Edits to an antibody Fv against an archaeal acylphosphatase

The target is an acylphosphatase from Archaea: MKRVHLFISGKVQGVYFRAFVKENAENMDVKGWVRNTDKGVEVLAEGTEENIEVLLKNCEEGSPTSLVENLEITEGKYTGEFNKFAILR

The starting Fv, with heavy and light chains each numbered sequentially: VH: QVQLQQPGAELVKPGTSMKLSCKASGYTFTDHAMHWVKQRPGQGLEWIGMINPESGETKYNENFKSKATLTVDKSSSTAYMQFSSLTSEDSAVYYCVRLDRYYDPSGRYEDYWGQGTTLTVSS VL: DIVLTQSPASLAVSLGQRATISCRASESLDLLRSSSMHWYQQKPGQPPKLLIFRASNLDSGIPVRFSGSGSRTDFTLTINPVEADDVATYYCHQHRFKRFTFGSGTKLEIK

Computed backbone of the complex, before any changes:
């Protein structure tokens, strides 16, 4: 099990990117949250290493209307604190 | 089956403008970015740029920003690259390239290349 | 942009021997466990053909005598044993954030 903290920048706000991330996370049984920030999108995710890797690849590709320009990844210790994947405000 | 169809050869004069085409079939055209790559005889591969067919947004290699304009026609599933003013340095093979999306949990990866258009700019 | 520095520019190898091609990226290509480095083979008059994706994964139909390794900034393509059909030019490639860059290519010949 892995925990990752992502900071994603580019054309990623106002383009349904958070919904894209949530859908991908749910399909792979990844828990956590996604939110908009001043500079882009922030994701905190927990799941198997394999499924987190797929989520990262999908975030890098982005949704059809987005244009991802950078993806910063910070690993952390798995906590198990999440029971779903949510969009935060 | 995914196919990217390009004309095999084009012969043009210096100083003209021209639009190269890449007709896509076998998939949903707007779901995948289209990339263009240049290869001069005996030289390596140079990325020209990409276009998002859904939004029309583009990214360019800085070396090609003043040379090439990428567009699409959604109704015909065709990507275009238009040259501003042709010179002999533009003589090359030009490829269109599509990559598959990474939604598959297996991590499978596929790309599709057109056969290339050989452009000859003769003086 | 991520610069890929490929070496050698040309390589002559006897049939049945090992060929080793190196590619160095100007910045890390790693996600967690995989690296966004890819290898292509190109024969004259043909478009490039994908051999290895994400550093070490063989594309469908590619013989196991091709292998890839490496991480972060340093990557290697190995052909072992080299066969006559392997005469081609080989390119390393990355396409993170939908910006393509390529190594300068390595021409493999049989000596």
């Amino acid at each position: 099990m892995k925990r990752v903290h992502l900071f994603i920048s580019g054309k990623v706000q106002g383009v349904y990117f958070r919904a894209f991330v949530k859908e991908n996370a749910e399909n792979m049984d990844v828990k956590g949250w996604v939110r908009n920030t001043d500079k882009g999108v922030e994701v905190l995710a927990e799941g198997t290493e394999e499924n987190i890797e797929v989520l990262l690849k999908n975030c890098e590709e982005g949704s059809p209307t987005s244009l991802v320009e950078n993806l910063e990844i910070t690993e952390g210790k798995y906590t198990g604190e999440f029971n779903k994947f949510a969009i935060l405000r | 089956q995914v196919q990217l169809q390009q004309p095999g050869a084009e012969l043009v004069k210096p100083g003209t403008s021209m639009k190269l085409s890449c007709k896509a079939s076998g998939y949903t055209f707007t779901d995948h970015a289209m990339h263009w790559v240049k290869q001069r005889p005996g030289q390596g591969l140079e990325w020209i740029g990409m276009i998002n067919p859904e939004s029309g947004e583009t990214k360019y290699n800085e070396n090609f920003k003043s040379k090439a304009t990428l567009t699409v026609d959604k109704s015909s599933s065709t990507a275009y690259m238009q040259f501003s003013s042709l010179t002999s340095e533009d003589s090359a093979v030009y490829y269109c390239v599509r990559l598959d999306r990474y939604y598959d949990p297996s991590g499978r990866y596929e790309d599709y290349w057109g056969q290339g258009t050989t452009l000859t700019v003769s003086s | 942009d991520i610069v890929l520095t490929q070496s050698p520019a040309s390589l002559a190898v006897s049939l049945g021997q090992r060929a080793t091609i190196s590619c160095r990226a100007s910045e890390s290509l790693d996600l967690l466990r995989s690296s966004s480095m890819h290898w292509y083979q190109q024969k004259p008059g043909q478009p490039p053909k994908l051999l290895i994706f994400r550093a070490s994964n063989l594309d469908s139909g590619i013989p196991v005598r091709f292998s890839g390794s490496g991480s972060r900034t340093d990557f290697t393509l190995t052909i072992n044993p080299v066969e006559a059909d392997d005469v081609a030019t080989y390119y390393c490639h990355q396409h993170r954030f939908k910006r393509f860059t390529f190594g300068s290519g390595t021409k493999l010949e049989i000596k």

All structures and binding outcomes described here are computed predictions, not measurements.

1. Heavy E54Y and heavy E57L together are predicted to stabilize the complex. In CDR-H2, heavy E54 rests against target T65, whereas the tyrosine covers both target P64 and T65. Heavy L57 gives up the glutamate's salt bridge to target K11 and only grazes that residue and target T65 to L67. Elsewhere, heavy S55 meets target T65 and heavy R101 gains a salt bridge to target E61. Broader coverage of the target loop may outweigh the lost charge pair, though neither edit is tested alone. Both enter the baseline, the best design so far.

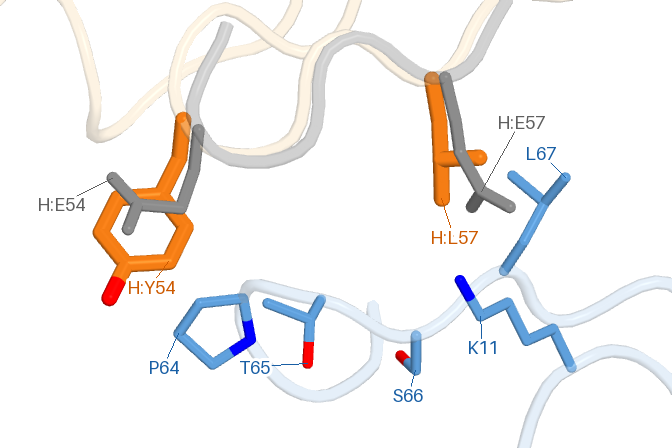
Heavy E54Y and E57L beside target K11 and P64 to L67, with old side chains in gray, new ones in orange and target residues in blue. The close-ups each come from a single predicted structure, whose polar contacts are dashed; the text counts only contacts that most of the models share.

2. Light R33Y is predicted to destabilize the complex relative to the baseline. This CDR-L1 arginine lies against target E49 and E53 and forms a salt bridge with target E50. Tyrosine keeps the first two contacts, reaches target K2 and hydrogen-bonds to target E75, but the salt bridge disappears, and neighboring light L32 loses touch with target E49 and I52. A positive side chain probably suits this acidic patch better than a neutral ring. The edit is dropped.

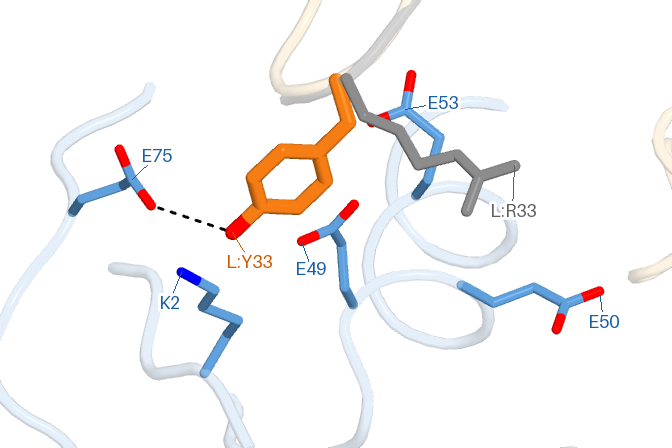
Light R33Y among target K2, E49, E50, E53 and E75.

3. The variant combining heavy Y54L, R101F and Y103K with light F97H is predicted to destabilize the complex greatly. In the baseline, heavy Y54 covers target P64 and T65, heavy R101 pairs with target E61, heavy Y103 meets target V54 and K57, and light F97 lies across target E60 and V68 to L71. The variant cannot be placed reliably on the target, so its contacts are unknown and no single edit can be blamed. The baseline stands.

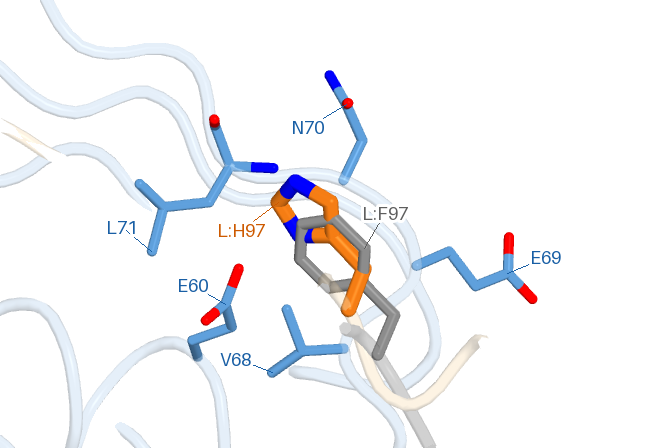
Light F97H with target E60 and V68 to L71.

4. Light S34T leaves the predicted stability of the complex about the same. Serine and threonine both hydrogen-bond to target E53 from CDR-L1. Threonine adds some packing against that glutamate, while the serine's backbone hydrogen bond is no longer seen. Either small hydroxyl side chain appears to serve here, and the baseline keeps serine.

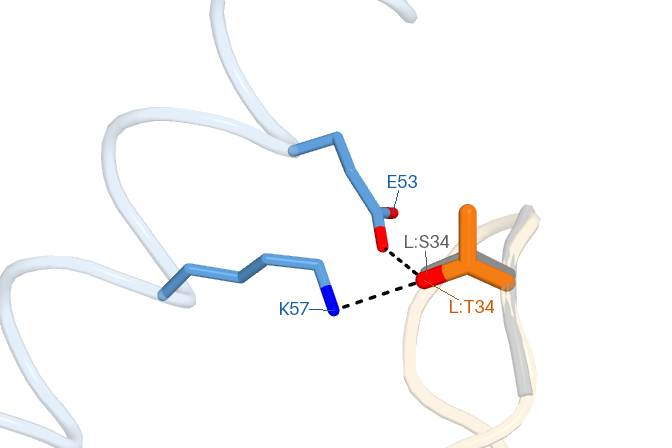
Light S34T next to target E53 and K57.

5. With heavy Y54F, Y102P and Y103S plus light F97M, a large destabilization is predicted. Heavy F54 retains target P64 but not T65. In CDR-H3, heavy Y102 skims target N58 and E61 and heavy Y103 leans on target V54 and K57, whereas neither replacement holds a lasting contact. Light M97 loses target V68 and the backbone hydrogen bond to target E60. Thinner packing at several sites is a plausible cause, and none of the edits is kept.

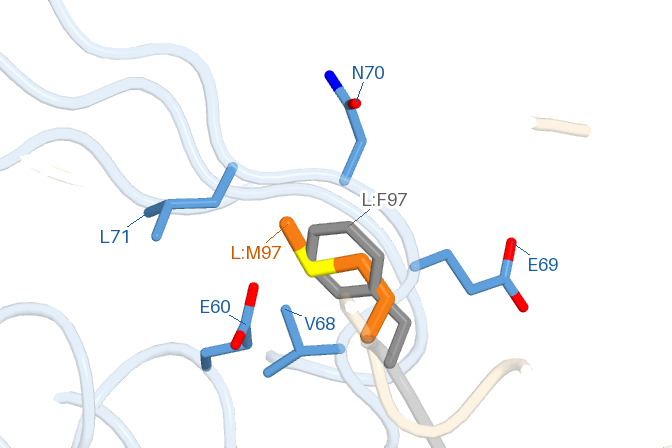
Light F97M facing target E60 and V68 to L71.

6. Heavy K59F paired with light R54Q is predicted to destabilize the complex markedly. Heavy K59 in CDR-H2 lies along target L67 and forms a salt bridge with target E69; phenylalanine maintains neither. Light Q54 in CDR-L2 gains a hydrogen bond to target K57, which the arginine only brushes, but CDR-L3 loosens, losing among other contacts the salt bridge from light K98 to target E61. Removing a lysine beside an acidic strand residue may be costly, although the edits are not separated. Both are discarded.

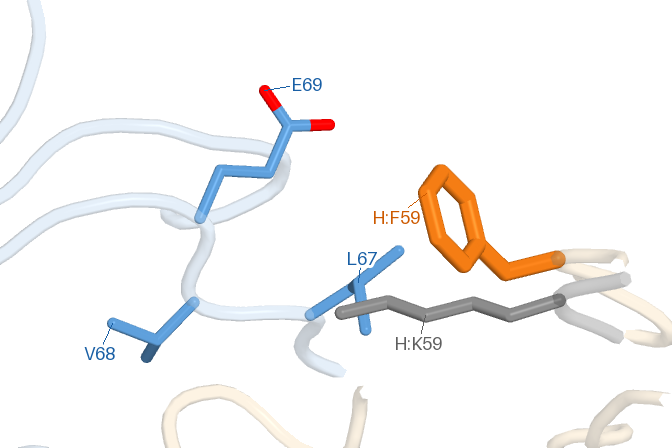
Heavy K59F beside target L67, V68 and E69.

7. Heavy S55N with light F97M is predicted to destabilize the complex. Heavy N55 trades the serine's packing against target T65 for a hydrogen bond to that residue's backbone. Light M97 stays at the phenylalanine's site but loses target E69 and the backbone hydrogen bond to target E60. A flexible methionine may cover this surface less well than a flat ring, though the asparagine could also contribute. The baseline is unchanged.

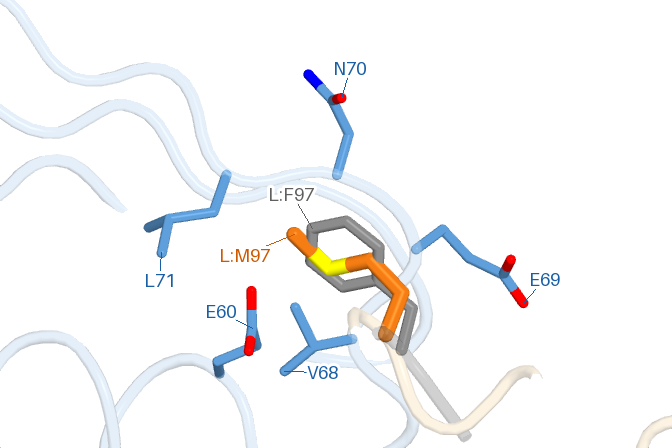
Light F97M against target E60, V68, E69, N70 and L71.

8. Heavy K59T and P105G, together with light S34D and S36R, are predicted to destabilize the complex severely. The edits remove the lysine that pairs with target E69 and put an aspartate where light S34 hydrogen-bonds to target E53, which could cause charge repulsion. Heavy P105 and light S36 have only marginal contacts beforehand, the former with target M28 and V54 and the latter with target K57. No dependable bound arrangement emerges, so these explanations remain conjecture. The variant is set aside.

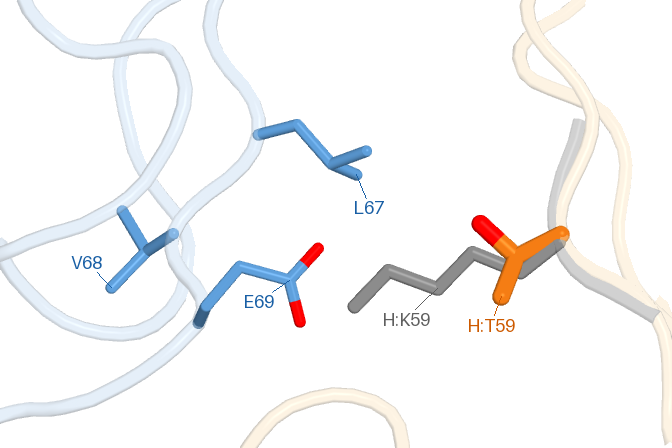
Heavy K59T near target L67, V68 and E69, with the variant laid onto the baseline's pose.

9. For light L31P, R96F and F97L, the prediction is a strongly destabilized complex. Light L31 ordinarily sits against target E53 and K57. In CDR-L3, light R96 forms a salt bridge with target E60, and light F97 spans that helix residue and the target strand from V68 to L71. The variant's position on the target is uncertain. Losing the charge, losing the ring or constraining CDR-L1 with proline could each matter, and none of the edits is retained.

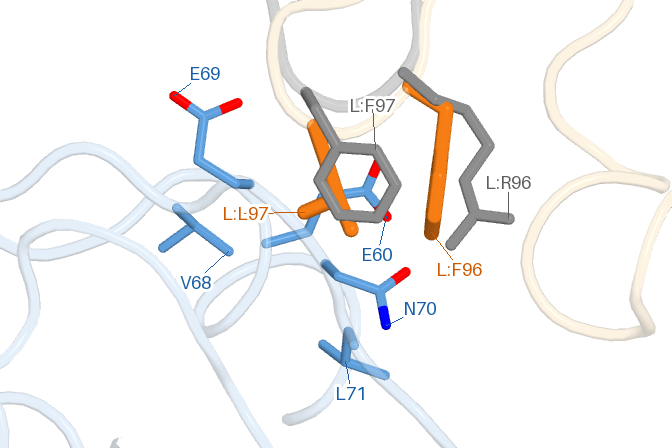
Light R96F and F97L superimposed on the baseline's pose, with target E60 and V68 to L71.

10. Heavy R101S is predicted neither to stabilize nor to destabilize the complex appreciably. The CDR-H3 arginine presses against target E61 and forms a salt bridge with it, while serine scarcely reaches it. That salt bridge therefore seems to contribute little, perhaps because the attraction is offset by the cost of stripping water from the charges. Arginine stays in the baseline.

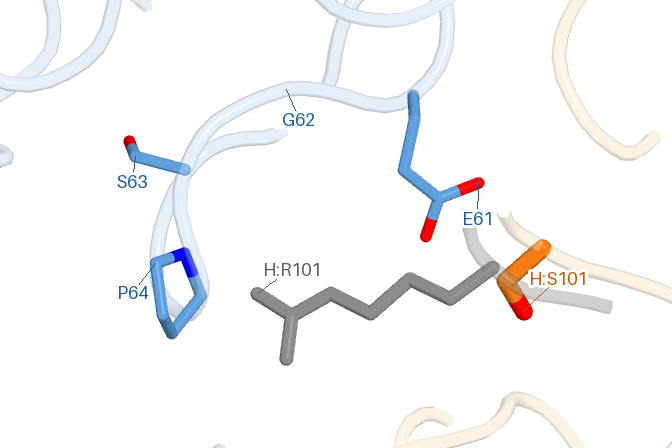
Heavy R101S beside target E61, G62, S63 and P64.

11. The combination of heavy R101K, light S34T and light D59Q is predicted to stabilize the complex. Heavy K101 still touches target E61, without the salt bridge. Light T34 preserves the serine's side-chain and backbone hydrogen bonds to target E53 and adds packing there. Light position 59, in CDR-L2, has no persistent target contact before or after. The contacts do not clearly explain the gain, especially as light S34T alone makes little difference in variant 4, though removing a negative charge might help against an acidic surface. All three edits join the baseline.

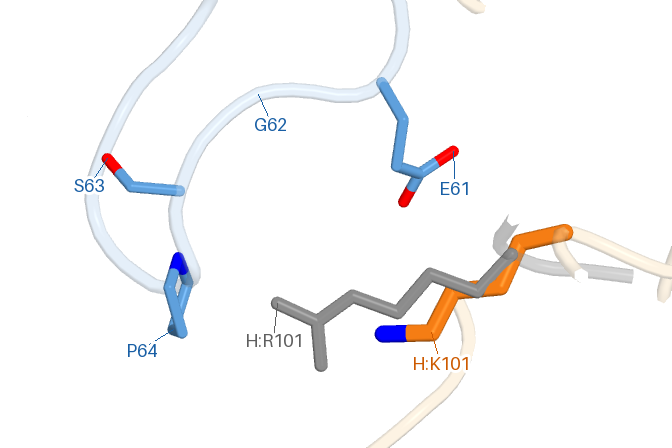
Heavy R101K with target E61 to P64.

12. Heavy L57V and heavy P105S are predicted to destabilize the complex substantially. Heavy L57 lightly touches target K11 and T65 to L67, and the shorter valine grazes only target L67. Heavy P105 rests on target V54, whereas serine makes only glancing contact with target E50 and V54. Heavy K59 also loses a hydrogen bond to the backbone of target V68, and light L31 and L32 shed some packing. Such scattered losses suggest a shift in how the Fv sits. Neither edit is carried forward.

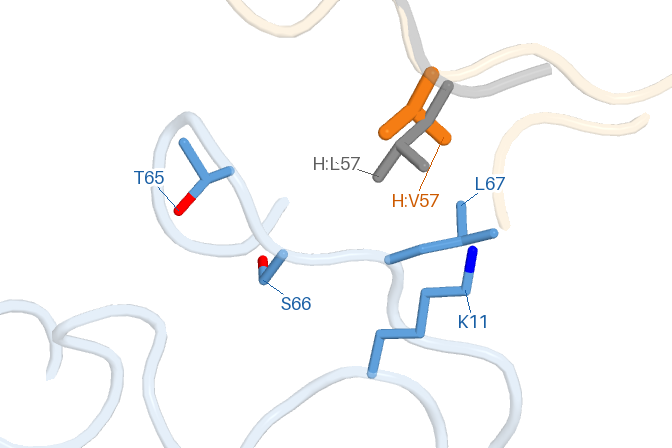
Heavy L57V near target K11, T65, S66 and L67.

13. Light R96N alone is predicted to destabilize the complex greatly. The arginine lies against target E60 and forms a salt bridge with it, and with asparagine the Fv has no well-defined placement. A short, neutral amide presumably supplies neither the reach nor the charge needed here. The contrast with variant 10 suggests that salt bridges to adjacent glutamates can differ widely in value. The baseline retains light R96.

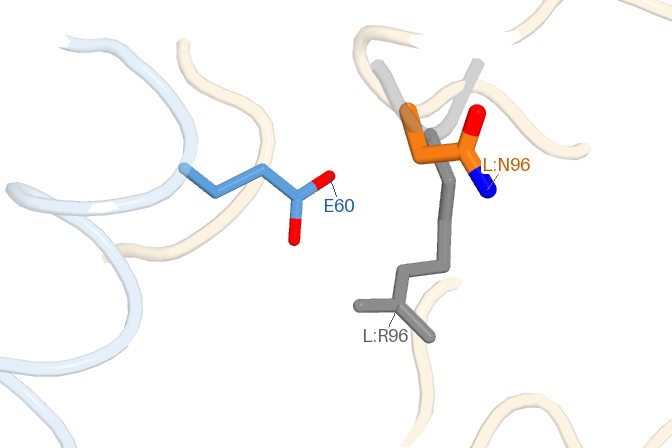
Light R96N and target E60, with the variant overlaid on the baseline's pose.

14. Light F97M, now on its own, is predicted to destabilize the complex. Methionine keeps contact with target E60 and E69 to L71 but loses target V68 and the backbone hydrogen bond to target E60. New contacts from light L31 to target L56 and from light K98 to target E61 evidently do not compensate. In line with variants 5 and 7, a broad aromatic ring seems to fit better where the target's helix meets its strand. Phenylalanine remains.

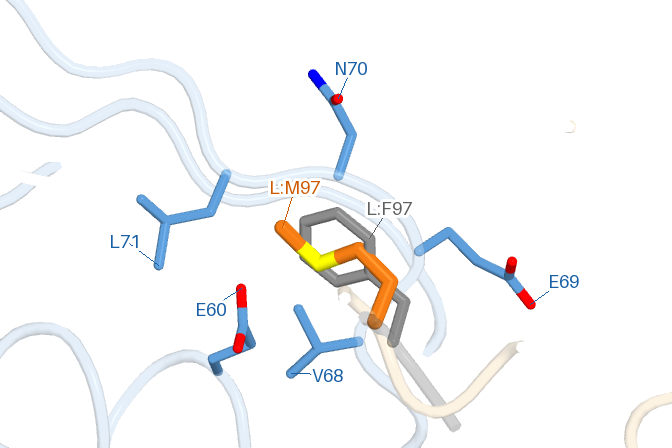
Light F97M alongside target E60 and V68 to L71.

15. Heavy N52K is predicted to stabilize the complex. The CDR-H2 asparagine hydrogen-bonds to the backbone of target P64. Lysine instead lies along that proline and bonds to the backbones of target S63 and S66. Nearby, heavy S55 takes up a hydrogen bond to the target P64 backbone, and heavy L57 settles against target L67. The longer side chain probably helps by bringing a charged donor within reach of the loop's carbonyl oxygens. This variant becomes the baseline.

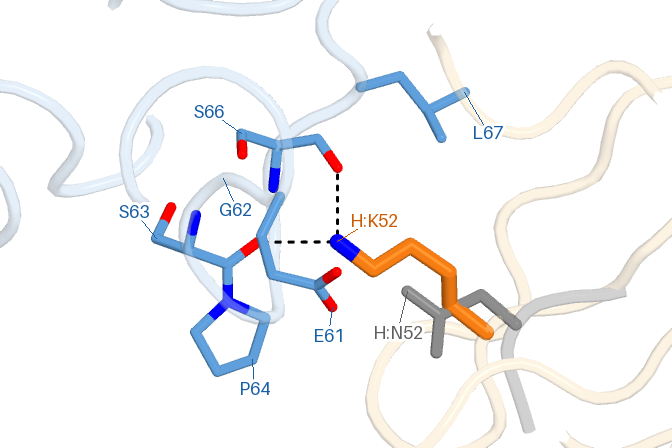
Heavy N52K among target E61 to P64, S66 and L67.

16. Heavy A33P and P105G with light R33K and K98L are predicted to stabilize the complex. Heavy P33 and G105 come into faint contact with target E61 and V54, respectively, where the baseline residues have no lasting contact. Light K33 lacks the arginine's salt bridge, which in this baseline is to target E49, but also avoids its close approach to the positive target K2, and it rests against target E49 and E53. Light L98 replaces a salt bridge and hydrogen bond to target E61 with packing, while heavy K52 gains a bond to that residue's backbone. Heavy Y103 loses target V54, and light F97 its backbone bond to target E60. Reduced repulsion and rearranged contacts at target E61 may contribute, but no edit is isolated. All four are kept.

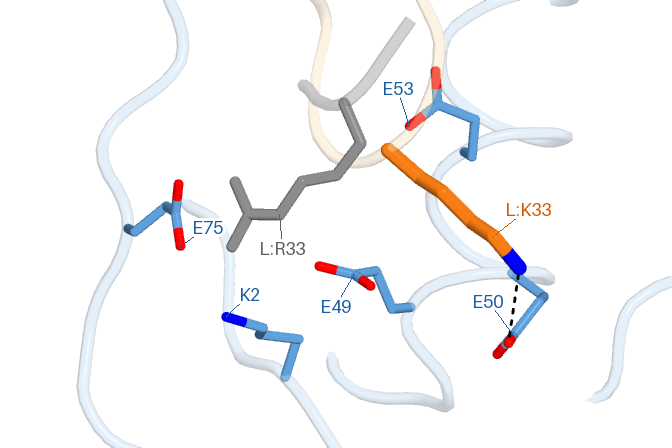
Light R33K among target K2, E49, E50, E53 and E75.

Variant 16 is the best design overall and is predicted to form a far more stable complex than the starting Fv. It carries heavy A33P, N52K, E54Y, E57L, R101K and P105G, and light R33K, S34T, D59Q and K98L.

Its sequence is: VH: QVQLQQPGAELVKPGTSMKLSCKASGYTFTDHPMHWVKQRPGQGLEWIGMIKPYSGLTKYNENFKSKATLTVDKSSSTAYMQFSSLTSEDSAVYYCVRLDKYYDGSGRYEDYWGQGTTLTVSS VL: DIVLTQSPASLAVSLGQRATISCRASESLDLLKTSSMHWYQQKPGQPPKLLIFRASNLQSGIPVRFSGSGSRTDFTLTINPVEADDVATYYCHQHRFLRFTFGSGTKLEIK

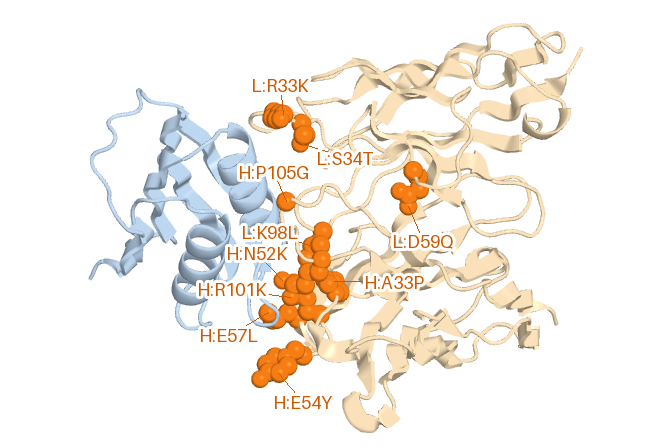
The whole final complex, with the target in pale blue, the binder in pale orange and side chains that differ from the start as orange spheres.

Against this glutamate-rich surface, the predictions favor well-placed positive side chains supported by aromatic and aliphatic packing. Single edits give the clearest evidence: arginine at light 96 for target E60, phenylalanine at light 97 across target E60 and V68 to L71, and lysine at heavy 52 for the backbone of the target loop around P64. At light 33, near target E49 and E53, arginine is favored over tyrosine, and lysine is compatible with the best design.

Other preferences rest on combined edits and modelled contacts. In CDR-H2 they are tyrosine at heavy 54 and leucine at heavy 57 over target P64 to L67, with lysine at heavy 59 for target E69. Tyrosine at heavy 103 covers target K57 and N58. Leucines at light 31 and 32 lie along the target helix around E53, and a small hydroxyl side chain at light 34 hydrogen-bonds to that glutamate.

Salt bridges to target E61 appear dispensable, since heavy 101 tolerates serine and the best design has leucine at light 98. The predictions argue against a short neutral residue at light 96 or methionine at light 97. Less certainly, they also disfavor removing heavy K59, stripping the tyrosines at heavy 102 and 103, or placing an acidic residue opposite target E53.